Target, a plant Seven-in-absentia protein with a TRAF-like domain: MCKAIDWHCLPFSISQHDQVFNCFGRQFCLHFETFLLGTSPVYMAFLRFMGTEDEAREYSYSLEVGGNGRKLTWQGVPRSIQDSHQKVRDSQDGLIIHRNLALFFSGGERQELKLKVSGRIWKEQ

Starting binder, a nanobody: DVQLVESGGGLVQPGGSLRLSCAASESNIGRYYFAWYRQGPGEQRELVAVIFTQDIPAYADSVKGRFTISRDNAKNMVYLLMSNLRPEDTAVYYCNRDGEEPWGQGTQVTVSS

The site is mostly strand: target residues Q16, H17, D18, V20, R26, Q27, C29, H31 and R48, bordered by loop residues G25, M50, I81 and S84 and by H85 in a helix. Numbering is sequential along each chain, so it follows no antibody scheme.

All structures and binding outcomes here are computational predictions, not measurements. Each variant is built on and compared with the reference, the best design so far, initially the starting nanobody.

## Variant 1: F52→H and D98→P

Binder F52, in CDR2, packs against target D18, V20, C29, H31 and I81. D98, in CDR3, rests on target H85 and shares a backbone hydrogen bond with it. If both substitutions are applied, predicted binding goes down, so the reference stays.

The binder shifts. H52 hydrogen-bonds to target D18 and packs against V20 and M50, while P98 only grazes I81 and Q82. Histidine is more polar than phenylalanine and proline has no backbone NH to donate, so either could be responsible.

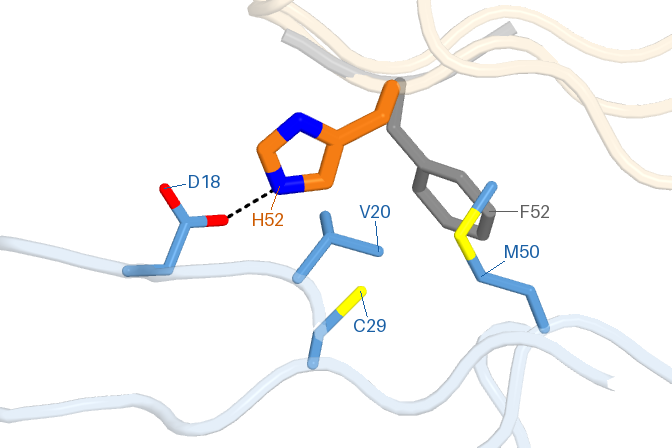
F52→H near target D18, V20, C29 and M50, with the old binder overlaid on the new pose (old side chain gray, new orange, target blue). Dashes in these pictures mark polar contacts in a single prediction; the discussion ignores those that don't recur across predictions.

## Variant 2: G99→F

G99, in CDR3, only brushes target Q82, D83 and S84. Under G99→F, predicted binding is much worse, and the substitution is dropped.

No reliable bound arrangement emerges. There may be no room for a ring here, or the loop may need glycine's flexibility.

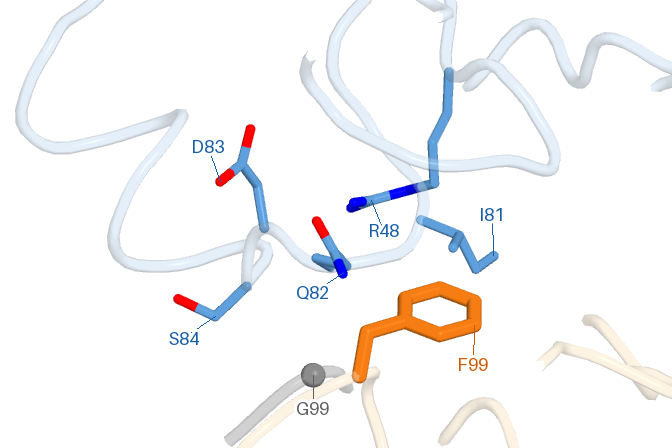
G99→F beside target Q82, D83 and S84.

## Variant 3: Y33→S

Y33, in CDR1, packs against target H31 and H85 and hydrogen-bonds to R48 and the I81 backbone. With Y33→S, modelled affinity rises, and this becomes the reference.

S33 itself hardly reaches target Q16 and D18. Elsewhere, binder D98 gains a salt bridge to target R48, and binder D61 another to target R26. Removing the ring plausibly frees R48 to pair with the acid in CDR3.

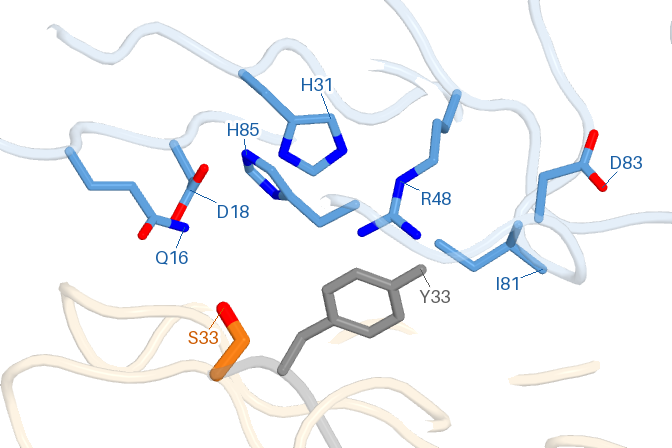
Y33→S among target D18, H31, R48 and H85.

## Variant 4: Q54→N

Q54, in CDR2, hydrogen-bonds to the backbone of target D18. The thing to know about Q54→N is that it greatly weakens the predicted interaction. The reference keeps Q54.

N54 makes the same bond, and binder L47 gains one to target Q82, but binder T53 loses its packing against target Q16 and a hydrogen bond to D18. The shorter side chain may unsettle the CDR2 turn.

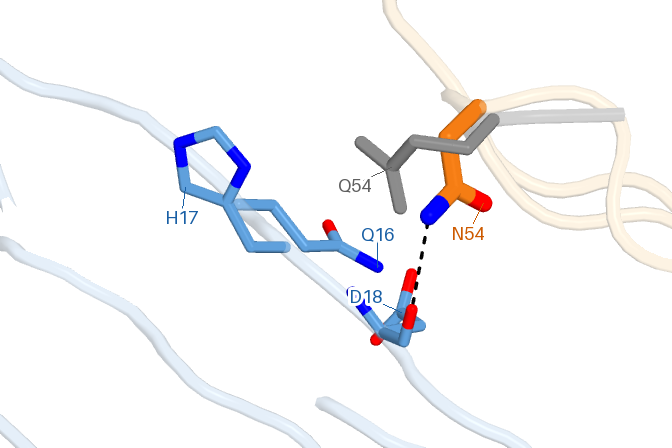
Q54→N beside target Q16, H17 and D18.

## Variant 5: D98→E

Binder D98 now forms a salt bridge with target R48, packs against S84 and H85, and hydrogen-bonds to the H85 backbone. If D98→E is applied, binding is expected to go up. E98 is carried forward.

Glutamate retains only the salt bridge, while binder A58 gains packing against target V20, and binder K64 against Q27. The extra methylene may let the acid reach R48 while the rest of the nanobody settles more comfortably.

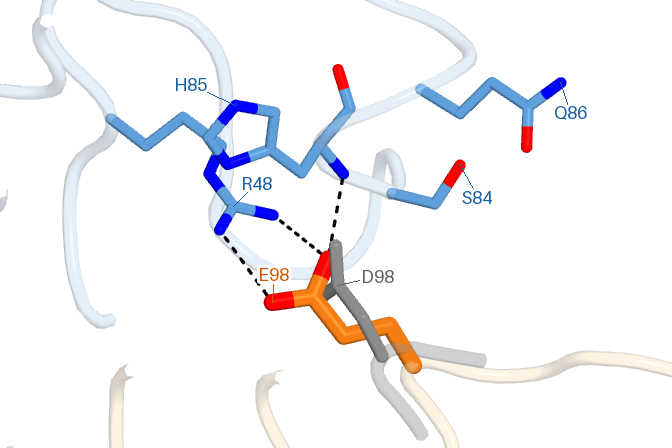
D98→E near target R48, S84 and H85.

## Variant 6: I56→V

I56, in CDR2, packs against target V20. Under I56→V, predicted binding is essentially unaffected, and I56 stays.

Valine makes the same contact. Both side chains are branched and hydrophobic, and isoleucine's extra carbon apparently adds little.

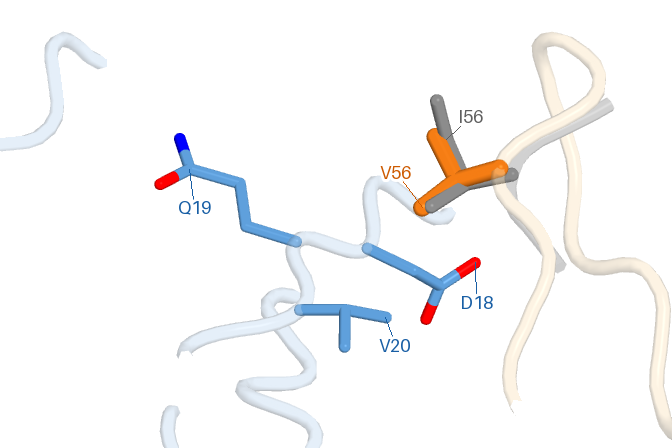
I56→V next to target V20.

## Variant 7: S33→Y and E101→D

Neither S33 in CDR1 nor E101 in CDR3 has a steady target contact. With both substitutions, computed affinity rises, and the pair enters the reference.

The restored tyrosine sits differently, packing against target D18, H31 and H85 and hydrogen-bonding to D18 and H31. Binder E98 keeps R48 and adds contacts with S84 and H85, while D101 makes no steady contact. The longer acid at 98 may let ring and salt bridge coexist, though the gain cannot be assigned to either substitution alone.

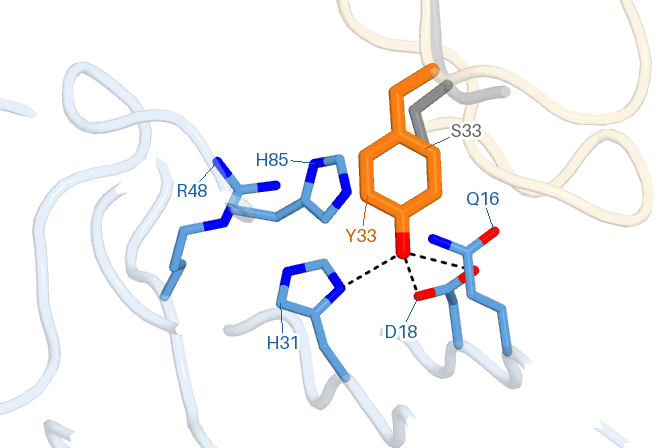
S33→Y among target D18, H31, R48 and H85.

## Variant 8: Q54→S and I56→Y

In this reference, binder Q54 only grazes target H17, and I56 lies against target V20. Together, Q54→S and I56→Y sharply weaken the predicted interaction, and neither is kept.

The complex has no dependable modelled arrangement. Tyrosine could crowd V20 or serine could disturb the turn, and this variant cannot separate the two.

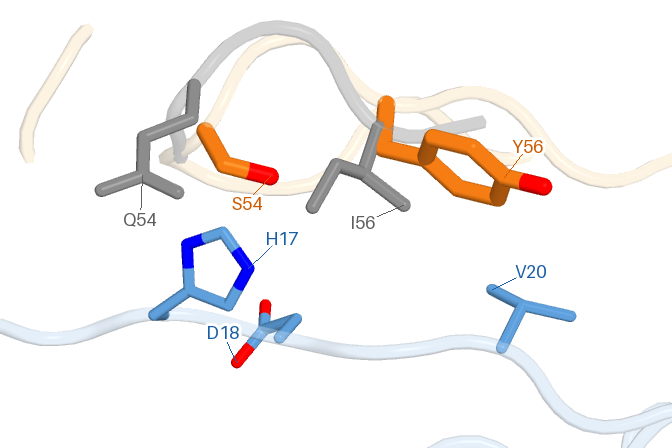
Q54→S and I56→Y near target H17, D18 and V20.

## Variant 9: Q54→S

This time only binder Q54, with its glancing contact to target H17, changes. If Q54→S is applied, predicted binding goes far down, so the reference stands.

Again no placement is convincing. Serine alone suffices for a large loss, which leaves the effect of Y56 unknown. The contacts don't explain this, but since asparagine also fares badly, glutamine may support the shape of CDR2.

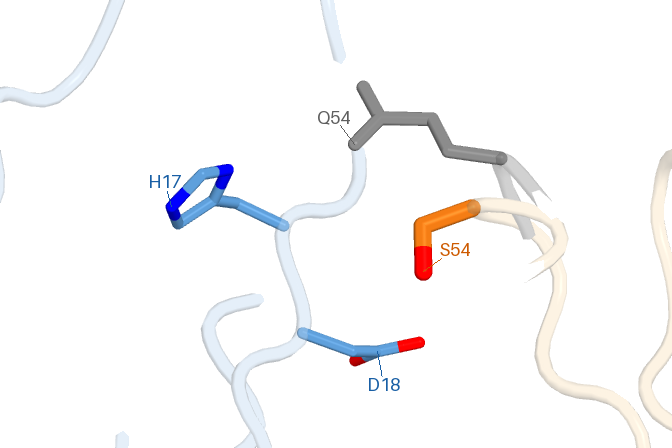
Q54→S beside target H17 and D18.

## Variant 10: Y59→L

Y59, in CDR2, hydrogen-bonds through its backbone to target Q27. Under Y59→L, modelled binding is about the same, and Y59 is retained.

Leucine preserves that bond, although binder A58 loses its contact with target V20. A backbone interaction presumably has little need of the aromatic ring.

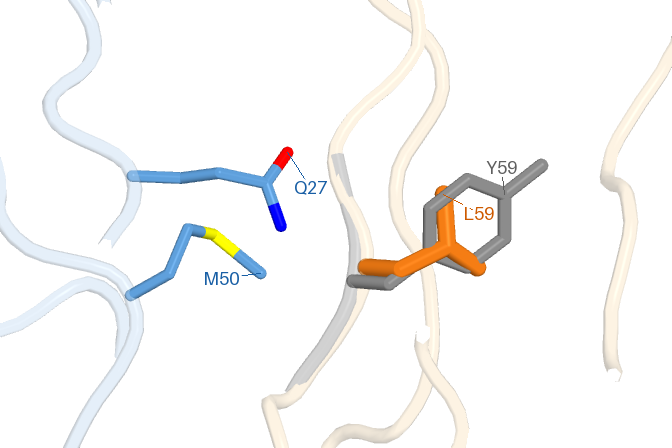
Y59→L near target Q27 and M50.

## Variant 11: P57→T and E98→D

P57, in CDR2, barely reaches target V20. Binder E98 forms the R48 salt bridge, packs against S84 and hydrogen-bonds to both side chain and backbone of H85. With these two substitutions, predicted affinity falls steeply, and both are discarded.

T57 only skims target V20 and Q27. D98 returns to its original contacts with H85, without the salt bridge. This fits the idea that aspartate is too short to reach R48 when Y33 is present, but losing proline's rigidity could also contribute.

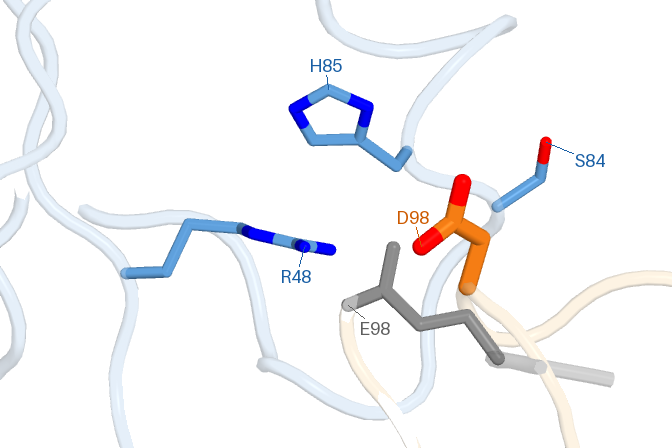
E98→D near target R48, S84 and H85.

## Variant 12: Y33→K and F52→H

Binder Y33 engages target D18, H31 and H85, while F52 covers D18, V20, C29, H31 and I81. The pair Y33→K and F52→H severely weakens the computed interaction, leaving the reference unchanged.

No trustworthy complex is predicted. Replacing both central rings with a charged chain and a smaller, polar ring probably removes too much packing, though their shares are unknown.

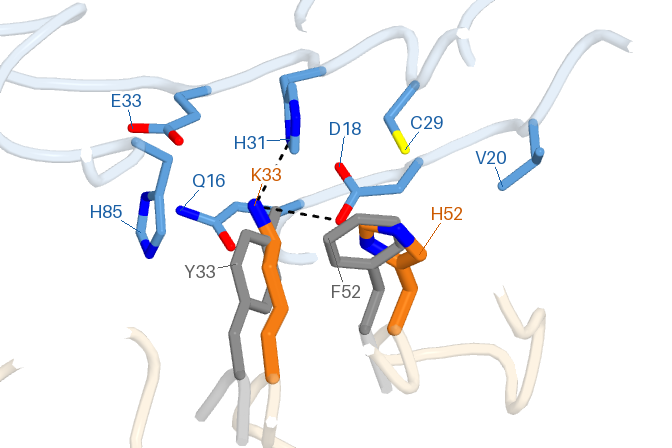
Y33→K and F52→H among target D18, V20, C29, H31 and H85.

## Variant 13: Y33→A

Binder Y33 packs against target D18, H31 and H85 and hydrogen-bonds to the first two. If Y33→A is applied, binding is predicted to go down. Tyrosine stays.

A33 merely brushes target Q16, and binder E98 loses both hydrogen bonds to H85. Serine helped earlier, but with aspartate at 98. With E98 already reaching R48, removing the ring probably sacrifices contacts for little return.

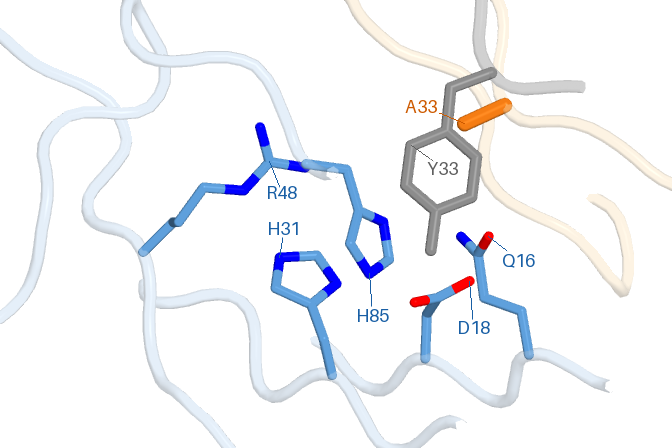
Y33→A near target Q16, D18, H31 and H85.

## Variant 14: F52→S

Binder F52 spans target D18, V20, C29, H31 and I81. Under F52→S, expected binding is far worse, so F52 remains.

The variant finds no credible position on the target. A small polar side chain likely leaves this partly hydrophobic patch unfilled, consistent with the losses in both variants carrying H52.

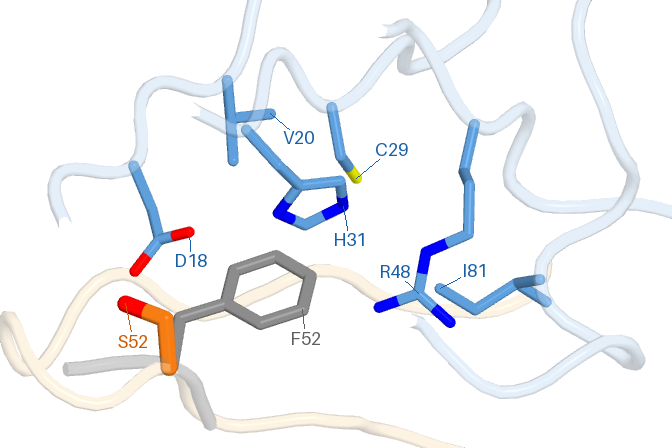
F52→S overlaid on the earlier design's pose, near target V20, C29, H31 and I81.

## Variant 15: Y33→W and Y59→R

Binder Y33 sits against target D18, H31 and H85, and the Y59 backbone bonds to target Q27. With Y33→W and Y59→R, modelled affinity falls, and neither is adopted.

W33 packs against target H31, R48 and I81 and hydrogen-bonds to H85, but leaves D18. R59 scarcely touches Q27, and binder A58 loses V20 and M50. The larger ring may displace the binder, though arginine could also be responsible.

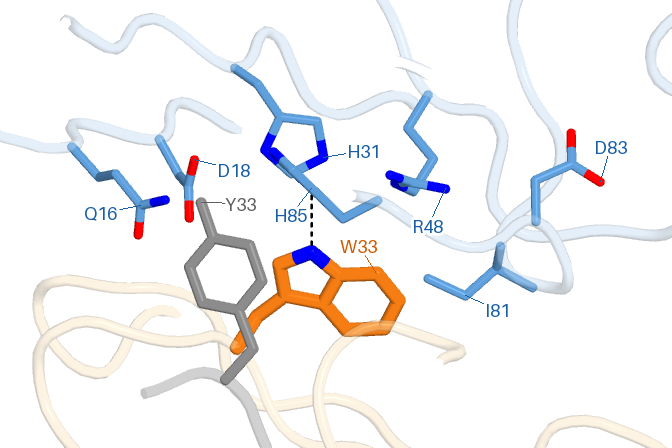
Y33→W among target D18, H31, R48, I81 and H85.

## Variant 16: R31→F

R31, in CDR1, now only grazes target Q16. R31→F leaves the predicted interaction about where it was, and R31 is kept.

Phenylalanine is just as marginal a contact. This position seems too peripheral for charge or aromaticity to matter much.

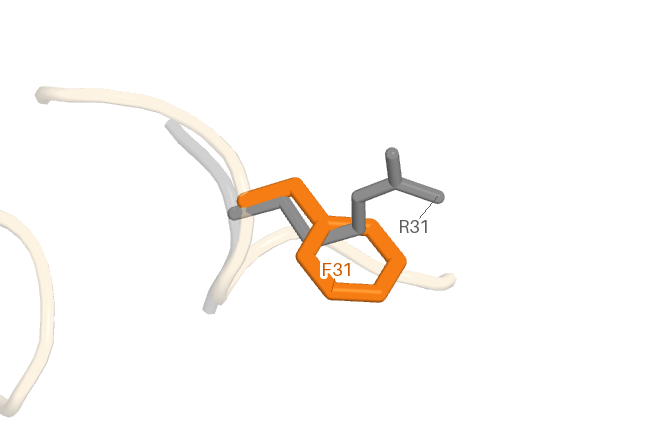
R31→F, with no target residue close enough to be drawn.

## Variant 17: A58→I

A58, in CDR2, packs against target V20 and M50. If A58→I is applied, predicted binding drops sharply, and alanine stays.

I58 contacts target Q27 and M50 but not V20. Binder L47 gains M50, while V50 loses it and D61 loses R26. The branched side chain probably wedges apart a close-fitting surface.

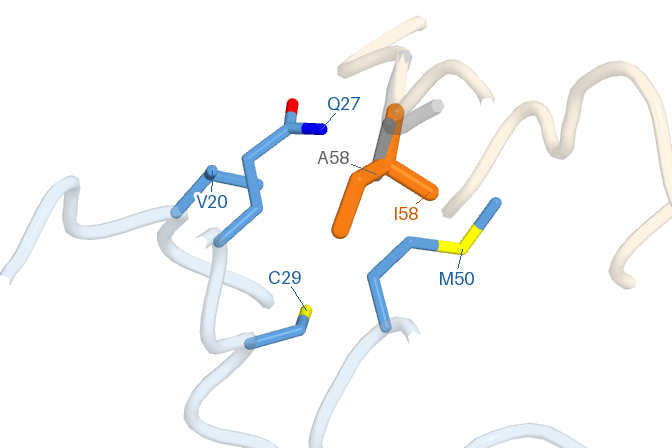
A58→I among target V20, Q27, C29 and M50.

## What the predictions favor

The best design overall is variant 7: DVQLVESGGGLVQPGGSLRLSCAASESNIGRYYFAWYRQGPGEQRELVAVIFTQDIPAYADSVKGRFTISRDNAKNMVYLLMSNLRPEDTAVYYCNREGEDPWGQGTQVTVSS

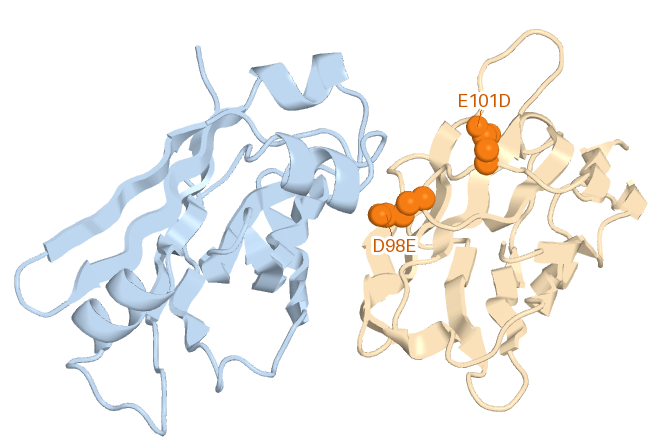
The whole final complex, with the target pale blue, the binder pale orange and side chains that differ from the start as orange spheres.

Its net changes are just D98→E and E101→D, yet its predicted binding is far better than the starting nanobody's, with a confidently modelled interface.

The predictions favor two central rings on the binder: F52 over target V20, C29, H31 and I81, and Y33 hydrogen-bonding to D18 and H31. Beside that tyrosine, they favor glutamate at 98, long enough to pair with target R48 while engaging H85. Binder T53 supplies further hydrogen bonds to target D18.

Around this core, compact hydrophobic side chains suit target V20 and M50: binder V50, A58, and isoleucine or valine at 56. Framework L47 covers target I81, while D61 and K64 meet the edge at G25, R26 and Q27. Binder position 31 tolerates phenylalanine, and 59, which binds through its backbone, tolerates leucine.

The changes to avoid are added bulk at binder positions 58 and 99, a small polar residue at 52, and a shorter side chain at 54, where glutamine appears to matter despite hardly touching the target.